Mutations in a minibinder for a Burkholderia DUF3304 protein

The target, a DUF3304 domain-containing protein from Burkholderia: MDDQRAGSEQTLAMVPANHTNRYTVGIYVDKHWAGGVNPQAGGTKSTCCFPGMKDRSKPVTVTWVWGTEEDPATKAITMPREKHSVQVNFPAGGPHRDLDWHKSDAYLCVILRDLNTAELAFSPTGSGCMSK

The starting binder, 80 residues long: NSRPYQIFKNQTIAAYKNLLKKVRKLEADGKGDDVDVRRLREIAEELIEILEQDISLDRLRSLAREFVDKKALFKRLAAQ

Here is the predicted structure of the unmutated complex.
């Protein structure tokens, strides 16, 4: 089995956390699918993987798609399917380059604050992402 | 862009399209007003759109792994 190159970036599991009342069809960090979550939910499922700790001084793009909302009685669309993107900075701290998973924050939280706002954070647990 | 990559990509797209077909049938069979069913249809539609773009092998692998969860969700919705 081939040895991995020394100094390789550790990949990050992505965990969405949705603090809004809209559901997501999809969430992405750059081009990497991070999953979707129900309203007021998250911190449970992780999606592998964002490719790791590149140049932290550069922002990444978080993209998400809000799903269609309908009036249940009339079936009229009250909110259309919408794609949003923001540039965000990597958070301070985060995983060590140590290959020992027990010593690293391995989760990249993708936090939807409101309909137009997203943030990133590191967490040692998936459930911790919903507390952010 | 290798021959195995194209086979894997095409198989993944076909799997999602078959799932979408099954979700649409579930809607037609009386679950068209179920918000979770509508949400699964929209997710499948989004993922097919992405899969049909020129995407990296890593992104393809990620979307293929996600299919397992979406299929399981479909089975739960169909069983209720």
């Amino acid at each position: 089995m081939d040895d991995q190159r020394a100094g390789s970036e550790q990949t990050l599991a992505m965990v969405p956390a949705n603090h809004t009342n809209r559901y997501t069809v999809g969430i992405y960090v750059d081009k990497h699918w991070a999953g979707g979550v129900n309203p007021q939910a998250g911190g449970t499922k992780s999606t592998c993987c964002f490719p790791g700790m590149k140049d932290r001084s550069k922002p990444v793009t978080v993209t998400w798609v809000w799903g269609t909302e309908e009036d249940p009685a009339t079936k009229a669309i009250t909110m259309p399917r919408e794609k949003h993107s923001v540039q965000v900075n990597f958070p301070a701290g985060g995983p060590h380059r140590d290959l020992d998973w027990h010593k690293s924050d391995a989760y990249l939280c993708v936090i939807l604050r409101d309909l137009n706002t997203a943030e990133l954070a590191f967490s040692p647990t998936g459930s911790g992402c919903m507390s952010k | 862009n290798s021959r195995p990559y194209q086979i894997f990509k095409n198989q993944t797209i076909a799997a999602y399209k078959n799932l979408l077909k099954k979700v649409r049938k579930l809607e037609a069979d009386g679950k068209g007003d179920d918000v979770d069913v509508r949400r699964l249809r929209e997710i499948a539609e989004e993922l097919i759109e992405i899969l049909e773009q020129d995407i990296s092998l890593d992104r393809l692998r990620s979307l293929a792994r996600e299919f397992v969860d979406k299929k399981a969700l479909f089975k739960r919705l169909a069983a209720q």

The target site combines strand residues, including Val25, Tyr28 and Trp33, with loop residues such as Tyr23, Lys45, Cys48, Thr68, Glu70, Lys75 and Arg81. The binder faces it with helices 2 and 3. All structures and binding outcomes here are computed, not measured. Each candidate is made from, and compared with, the parent sequence, meaning the best design so far.

1. Binder Asp34, on helix 2, has no steady target contact. If only mutations that improve binding are kept, does Asp34→Arg qualify? Prediction: It qualifies; modelled binding rises sharply. Arg34 forms a salt bridge with target Glu70 and rests against Lys75, while binder Asp33 loses its bridge to Lys75 and binder Arg38 its hydrogen bond to target Tyr23. A long, positive side chain probably suits Glu70 better than an acid does. The mutation is carried forward.

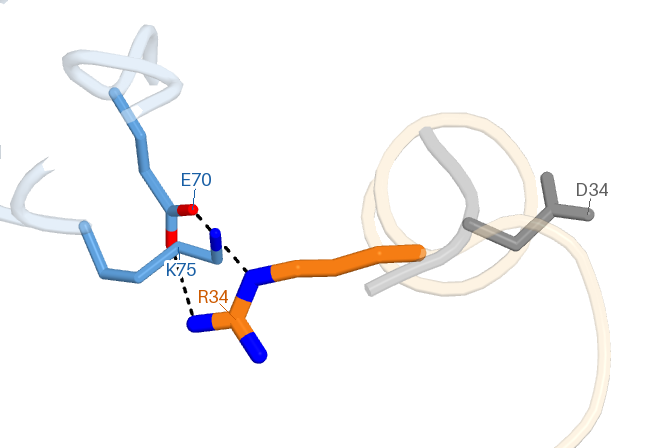
Asp34→Arg beside target Glu70 and Lys75, with the old side chain gray, the new one orange and target residues blue. The close-ups each come from a single predicted structure, whose polar contacts are dashed; some don't hold up in repeat predictions, and the text doesn't count them.

2. Binder Leu47, on helix 2, lies against target Trp33. Could Leu47→Arg weaken the interaction? Prediction: Yes, it is expected to weaken it greatly. Arg47 hydrogen-bonds to target Tyr28 and the Val25 backbone, but neither it nor binder Leu63 now touches Trp33, and binder Glu46 loses its salt bridge to target Arg81. The new bonds apparently cannot repay these losses.

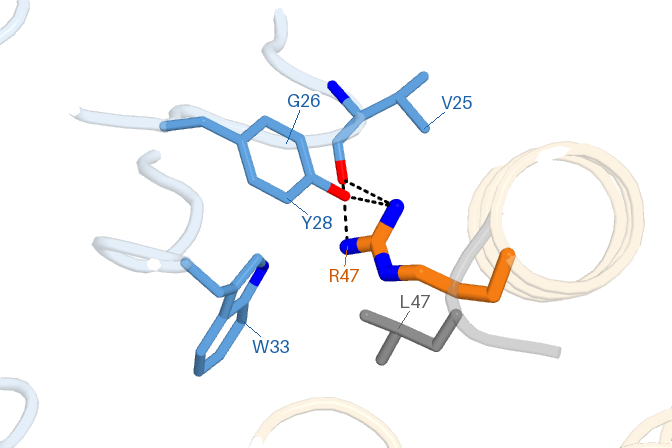
Leu47→Arg with target Val25, Tyr28 and Trp33.

3. Binder Glu46, on helix 2, touches target Val25, hydrogen-bonds to Tyr28 and pairs with Arg81. Does Glu46→Gln improve, impair or maintain binding? Prediction: It likely impairs binding severely. Gln46 sits against target Val25 and Trp33 but makes neither polar contact. Since glutamine is about the size of glutamate, the missing charge is the probable cause.

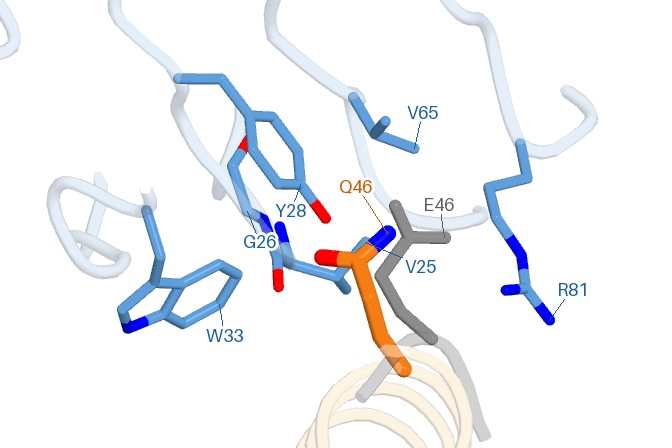
Glu46→Gln among target Val25, Tyr28, Trp33 and Arg81.

4. Leu47→Phe places an aromatic ring where the binder's leucine meets target Trp33. How does this candidate compare with the parent sequence? Prediction: Its computed affinity falls far short. Phe47 still touches Trp33, and binder Arg65 loses a hydrogen bond to the target Cys48 backbone. The bulkier ring may fit poorly, though the contacts do not explain so large a drop.

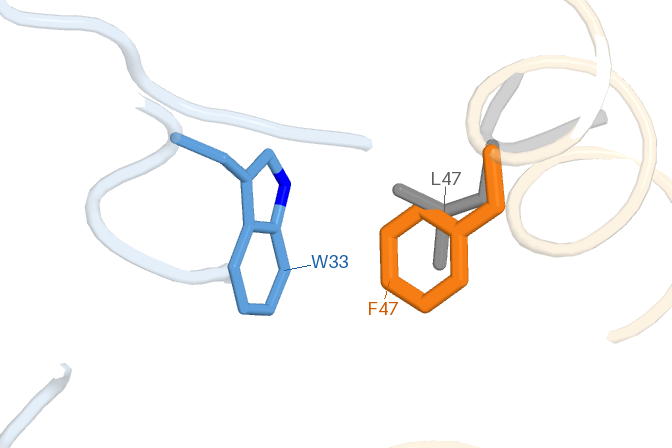
Leu47→Phe next to target Trp33.

5. Leu47→Ala trims the same binder side chain, which faces target Trp33, to a methyl group. Is this an improvement on the parent sequence? Prediction: No, it is a large step backward. Ala47 makes no steady target contact and is presumably too short. Together, the three replacements suggest that both the size and the shape of leucine matter.

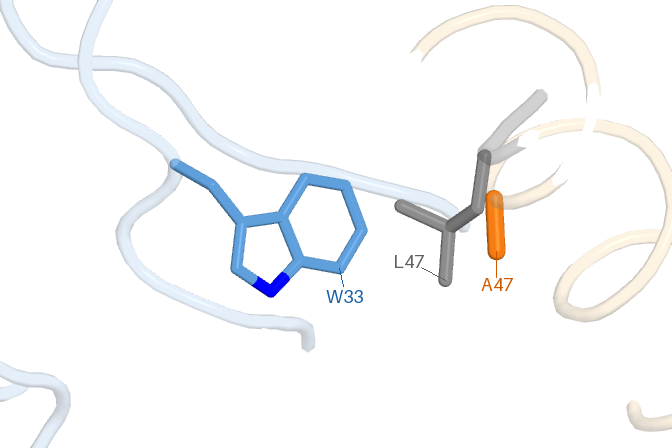
Leu47→Ala next to target Trp33.

6. Binder Asp69, on helix 3, lies against target Lys45 and forms a salt bridge with it. If we introduce Asp69→Lys, should the binder improve? Prediction: No, expect no meaningful change. Lys69 hydrogen-bonds to the target Ser46 backbone, and binder Glu66 also loses its bridge to Lys45. Pairing with Lys45 may be worth little, or the new bond may compensate. The parent sequence stays.

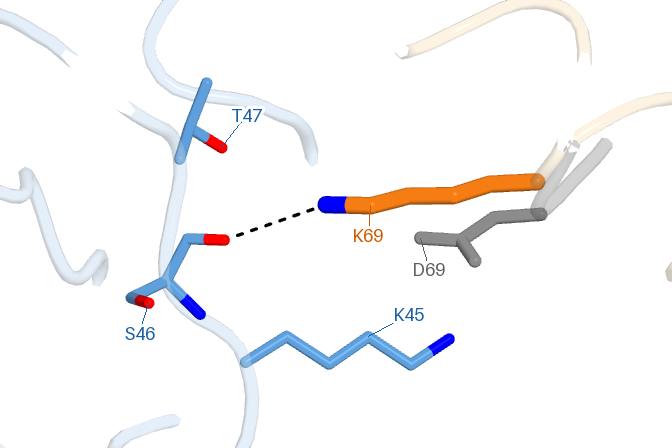
Asp69→Lys near target Lys45, Ser46 and Thr47.

7. On binder helix 2, Arg34 contacts target Glu70 and Lys75, and Arg39 leans on target Tyr23; on helix 3, Leu63 touches target Trp33. Does Arg34→Glu/Arg39→Ala/Leu63→Ile qualify as a gain? Prediction: It does not; modelled binding drops steeply. The binder cannot be placed reliably, so its new contacts are unknown. Repulsion between Glu34 and target Glu70 is plausible, but no single mutation can be blamed.

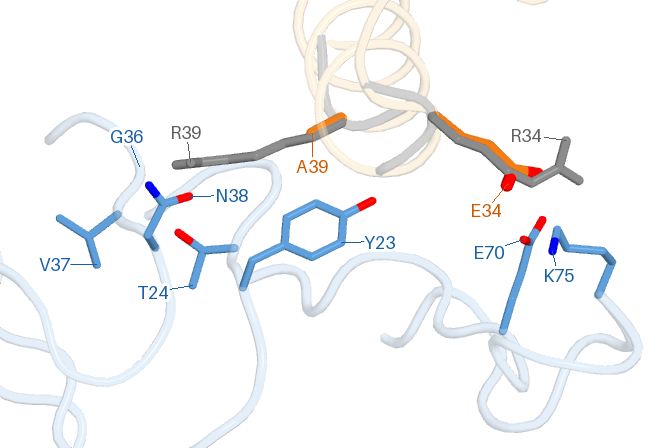
Arg34→Glu/Arg39→Ala laid onto the parent's pose, with target Tyr23, Asn38, Glu70 and Lys75.

8. Glu46→Lys reverses the charge of the binder residue that meets target Val25, Tyr28 and Arg81. Could it weaken the interaction? Prediction: Yes, a large loss is expected. The binder adopts a different pose, in which Lys46 has no steady partner. Repulsion from Arg81 may contribute, in keeping with a preference for an acid here.

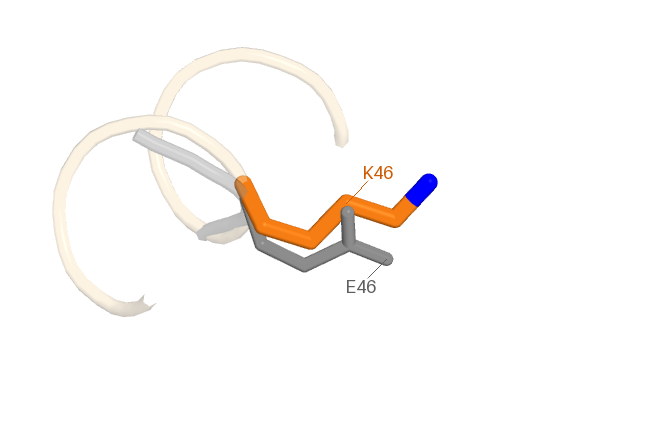
Glu46→Lys with the old binder laid onto the new pose and no target residue close enough to draw.

9. Binder Arg59, on helix 3, touches target Lys31 and hydrogen-bonds to its backbone. Does Arg59→Tyr improve, impair or maintain binding? Prediction: It likely maintains it. Tyr59 bonds to the backbones of target Lys31 and Trp33 and lies against His32 and Trp33, while binder Arg65 lets go of target Cys48. Gains and losses seem to balance, and the parent sequence keeps Arg59.

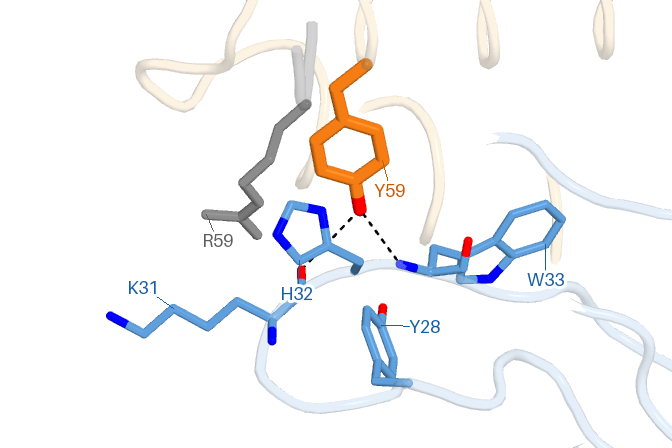
Arg59→Tyr with target Lys31, His32 and Trp33.

10. Binder Arg38, on helix 2, hydrogen-bonds to the target Thr68 backbone and lies along Glu70 in a salt bridge. How does Arg38→His compare with the parent sequence? Prediction: Its expected affinity is much lower. His38 bonds to Thr68 and still touches Glu70, but the salt bridge is gone and the pose shifts. Shorter and mostly uncharged, histidine probably holds this acidic loop less well.

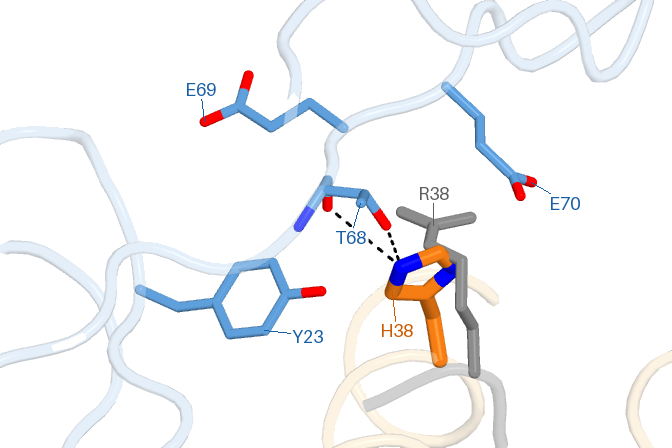
Arg38→His beside target Tyr23, Thr68, Glu69 and Glu70.

11. Binder Glu66, on helix 3, rests on target Trp33 and pairs with Lys45. Is Glu66→Phe an improvement? Prediction: No, it is a step backward. Phe66 finds no steady contact, and binder Arg59 and Arg65 each lose an interaction. The rigid ring apparently cannot settle against Trp33 as glutamate does.

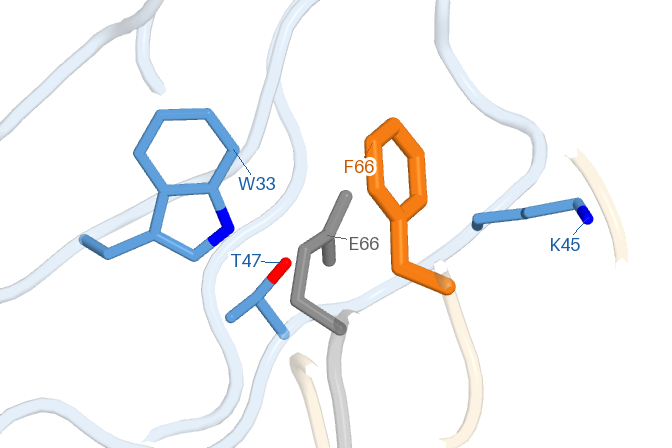
Glu66→Phe near target Trp33, Lys45 and Thr47.

12. Binder Arg65, on helix 3, hydrogen-bonds to the target Cys48 backbone. Should we expect Arg65→Glu to improve the binder? Prediction: No, expect a steep decline. The binder docks differently, with Glu65 bonding to target Tyr28 and touching Trp33. The Cys48 bond also disappears in candidate 9 at no net cost, so the charge reversal is the likelier cause.

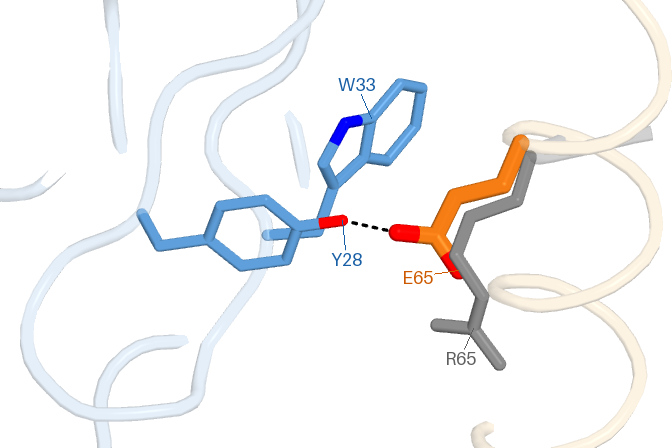
Arg65→Glu with target Tyr28 and Trp33, the old binder laid onto the new pose.

13. Binder Glu46 meets target Val25, Tyr28 and Arg81; binder Ile50, on helix 2, touches Tyr28; and binder Glu66 contacts target Trp33 and Lys45. Does Glu46→Leu/Ile50→Val/Glu66→Asp qualify for keeping? Prediction: It does not; computed binding falls sharply. Leu46 touches Val25 and Trp33, Val50 touches Tyr28 and Trp33, and Asp66 keeps only the Lys45 bridge. Losing Glu46's polar contacts is a plausible cause, given candidates 3 and 8, but these mutations are not tested separately.

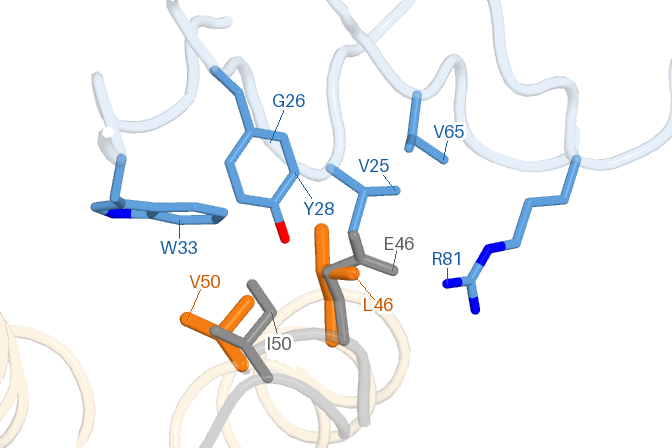
Glu46→Leu/Ile50→Val among target Val25, Tyr28, Trp33 and Arg81.

14. Binder Ser62, on helix 3, hydrogen-bonds to the target Cys48 backbone. Could Ser62→Val weaken the interaction? Prediction: Unlikely; it is expected to strengthen it. Val62 gives up the bond and only grazes target Trp33, Thr47, Cys48 and Cys49. A small nonpolar group may suit this spot, although such light contacts explain little. This candidate becomes the parent sequence.

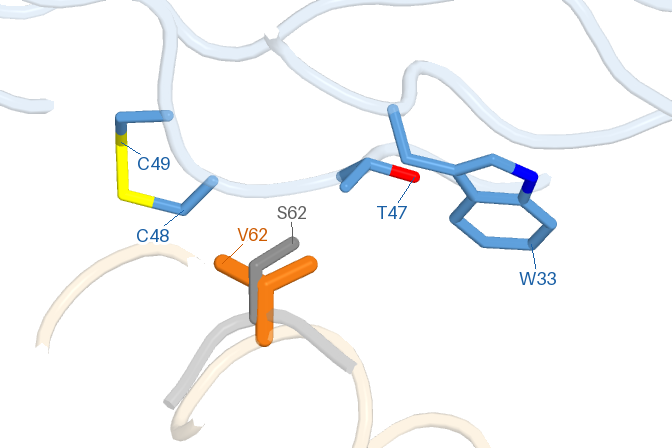
Ser62→Val with target Trp33, Thr47, Cys48 and Cys49.

15. Binder Glu42, on helix 2, lies against target Val25 and Thr68 and hydrogen-bonds to the threonine's side chain and backbone. Does Glu42→Trp improve, impair or maintain binding? Prediction: It likely impairs binding greatly. No dependable placement of the binder emerges. Tryptophan is probably too bulky here, and it cannot accept hydrogen bonds as a carboxylate does.

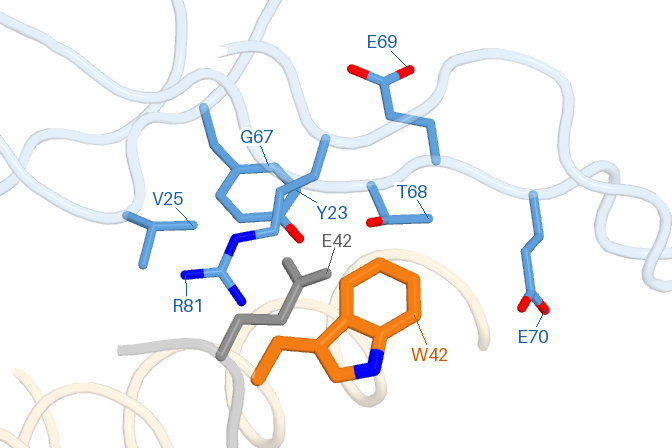
Glu42→Trp near target Tyr23, Val25, Thr68 and Arg81.

16. On binder helix 3, Arg59 contacts target Lys31, Val62 brushes the target around Cys48, and Glu66 meets target Trp33 and Lys45. How does Arg59→Gln/Val62→Ser/Glu66→Asp compare with the parent sequence? Prediction: It outperforms the parent in modelled affinity. Gln59 lies against target His32 and Trp33 and bonds to the Trp33 and Cys48 backbones. Ser62 regains its Cys48 bond, and Asp66 keeps glutamate's partners. Binder Ile50 and Asp58 gain contact with Trp33 and Cys48 respectively, while binder Arg39 leaves target Asn38 and binder Glu42 leaves target Val25. Helix 3 may seat more closely, but the credit belongs to the set, which is kept.

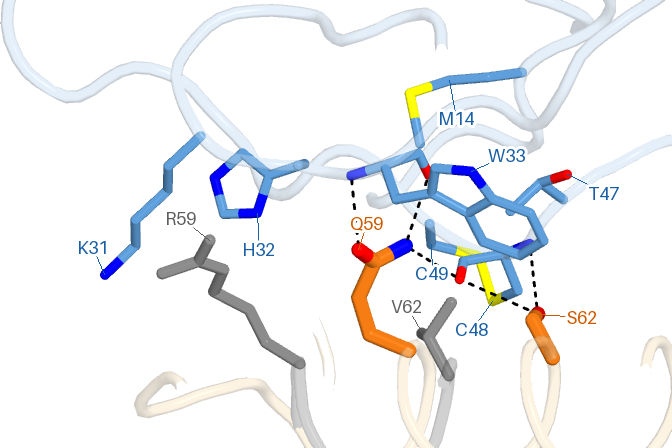
Arg59→Gln/Val62→Ser with target Lys31, His32, Trp33 and Cys48.

Candidate 16 is the best design overall and is predicted to bind far better than the start, with a confidently modelled interface. With serine restored at position 62, it differs from the start by Asp34→Arg/Arg59→Gln/Glu66→Asp.

Its sequence: NSRPYQIFKNQTIAAYKNLLKKVRKLEADGKGDRVDVRRLREIAEELIEILEQDISLDQLRSLARDFVDKKALFKRLAAQ

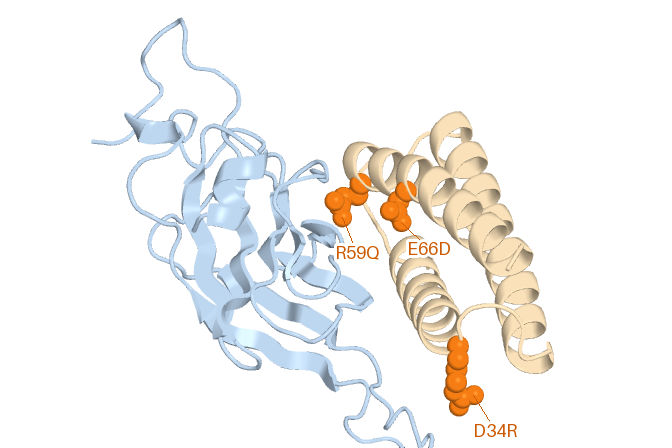
The final complex, with the target pale blue, the binder pale orange and side chains that differ from the start as orange spheres.

On binder helix 2, the predictions favor arginines at 34 and 38 facing target Glu70, glutamate at 42 bonding to target Thr68, and glutamate at 46 engaging target Tyr28 and Arg81. They favor aliphatic packing around target Trp33, supplied by binder Leu47 alongside Ile50 and Leu63.

Helix 3 appears more tolerant. The favored combination is Gln59 and Ser62, which bond to the target backbone, with Asp66 beside target Trp33 and Lys45. Valine is preferred to serine at 62 when binder Arg59 and Glu66 are present, and position 69 accepts aspartate or lysine.

The predictions argue against removing the acid at binder position 46, placing histidine at 38, reversing the charge at 65, shrinking or charging Leu47, and putting large aromatic rings at 42, 47 or 66.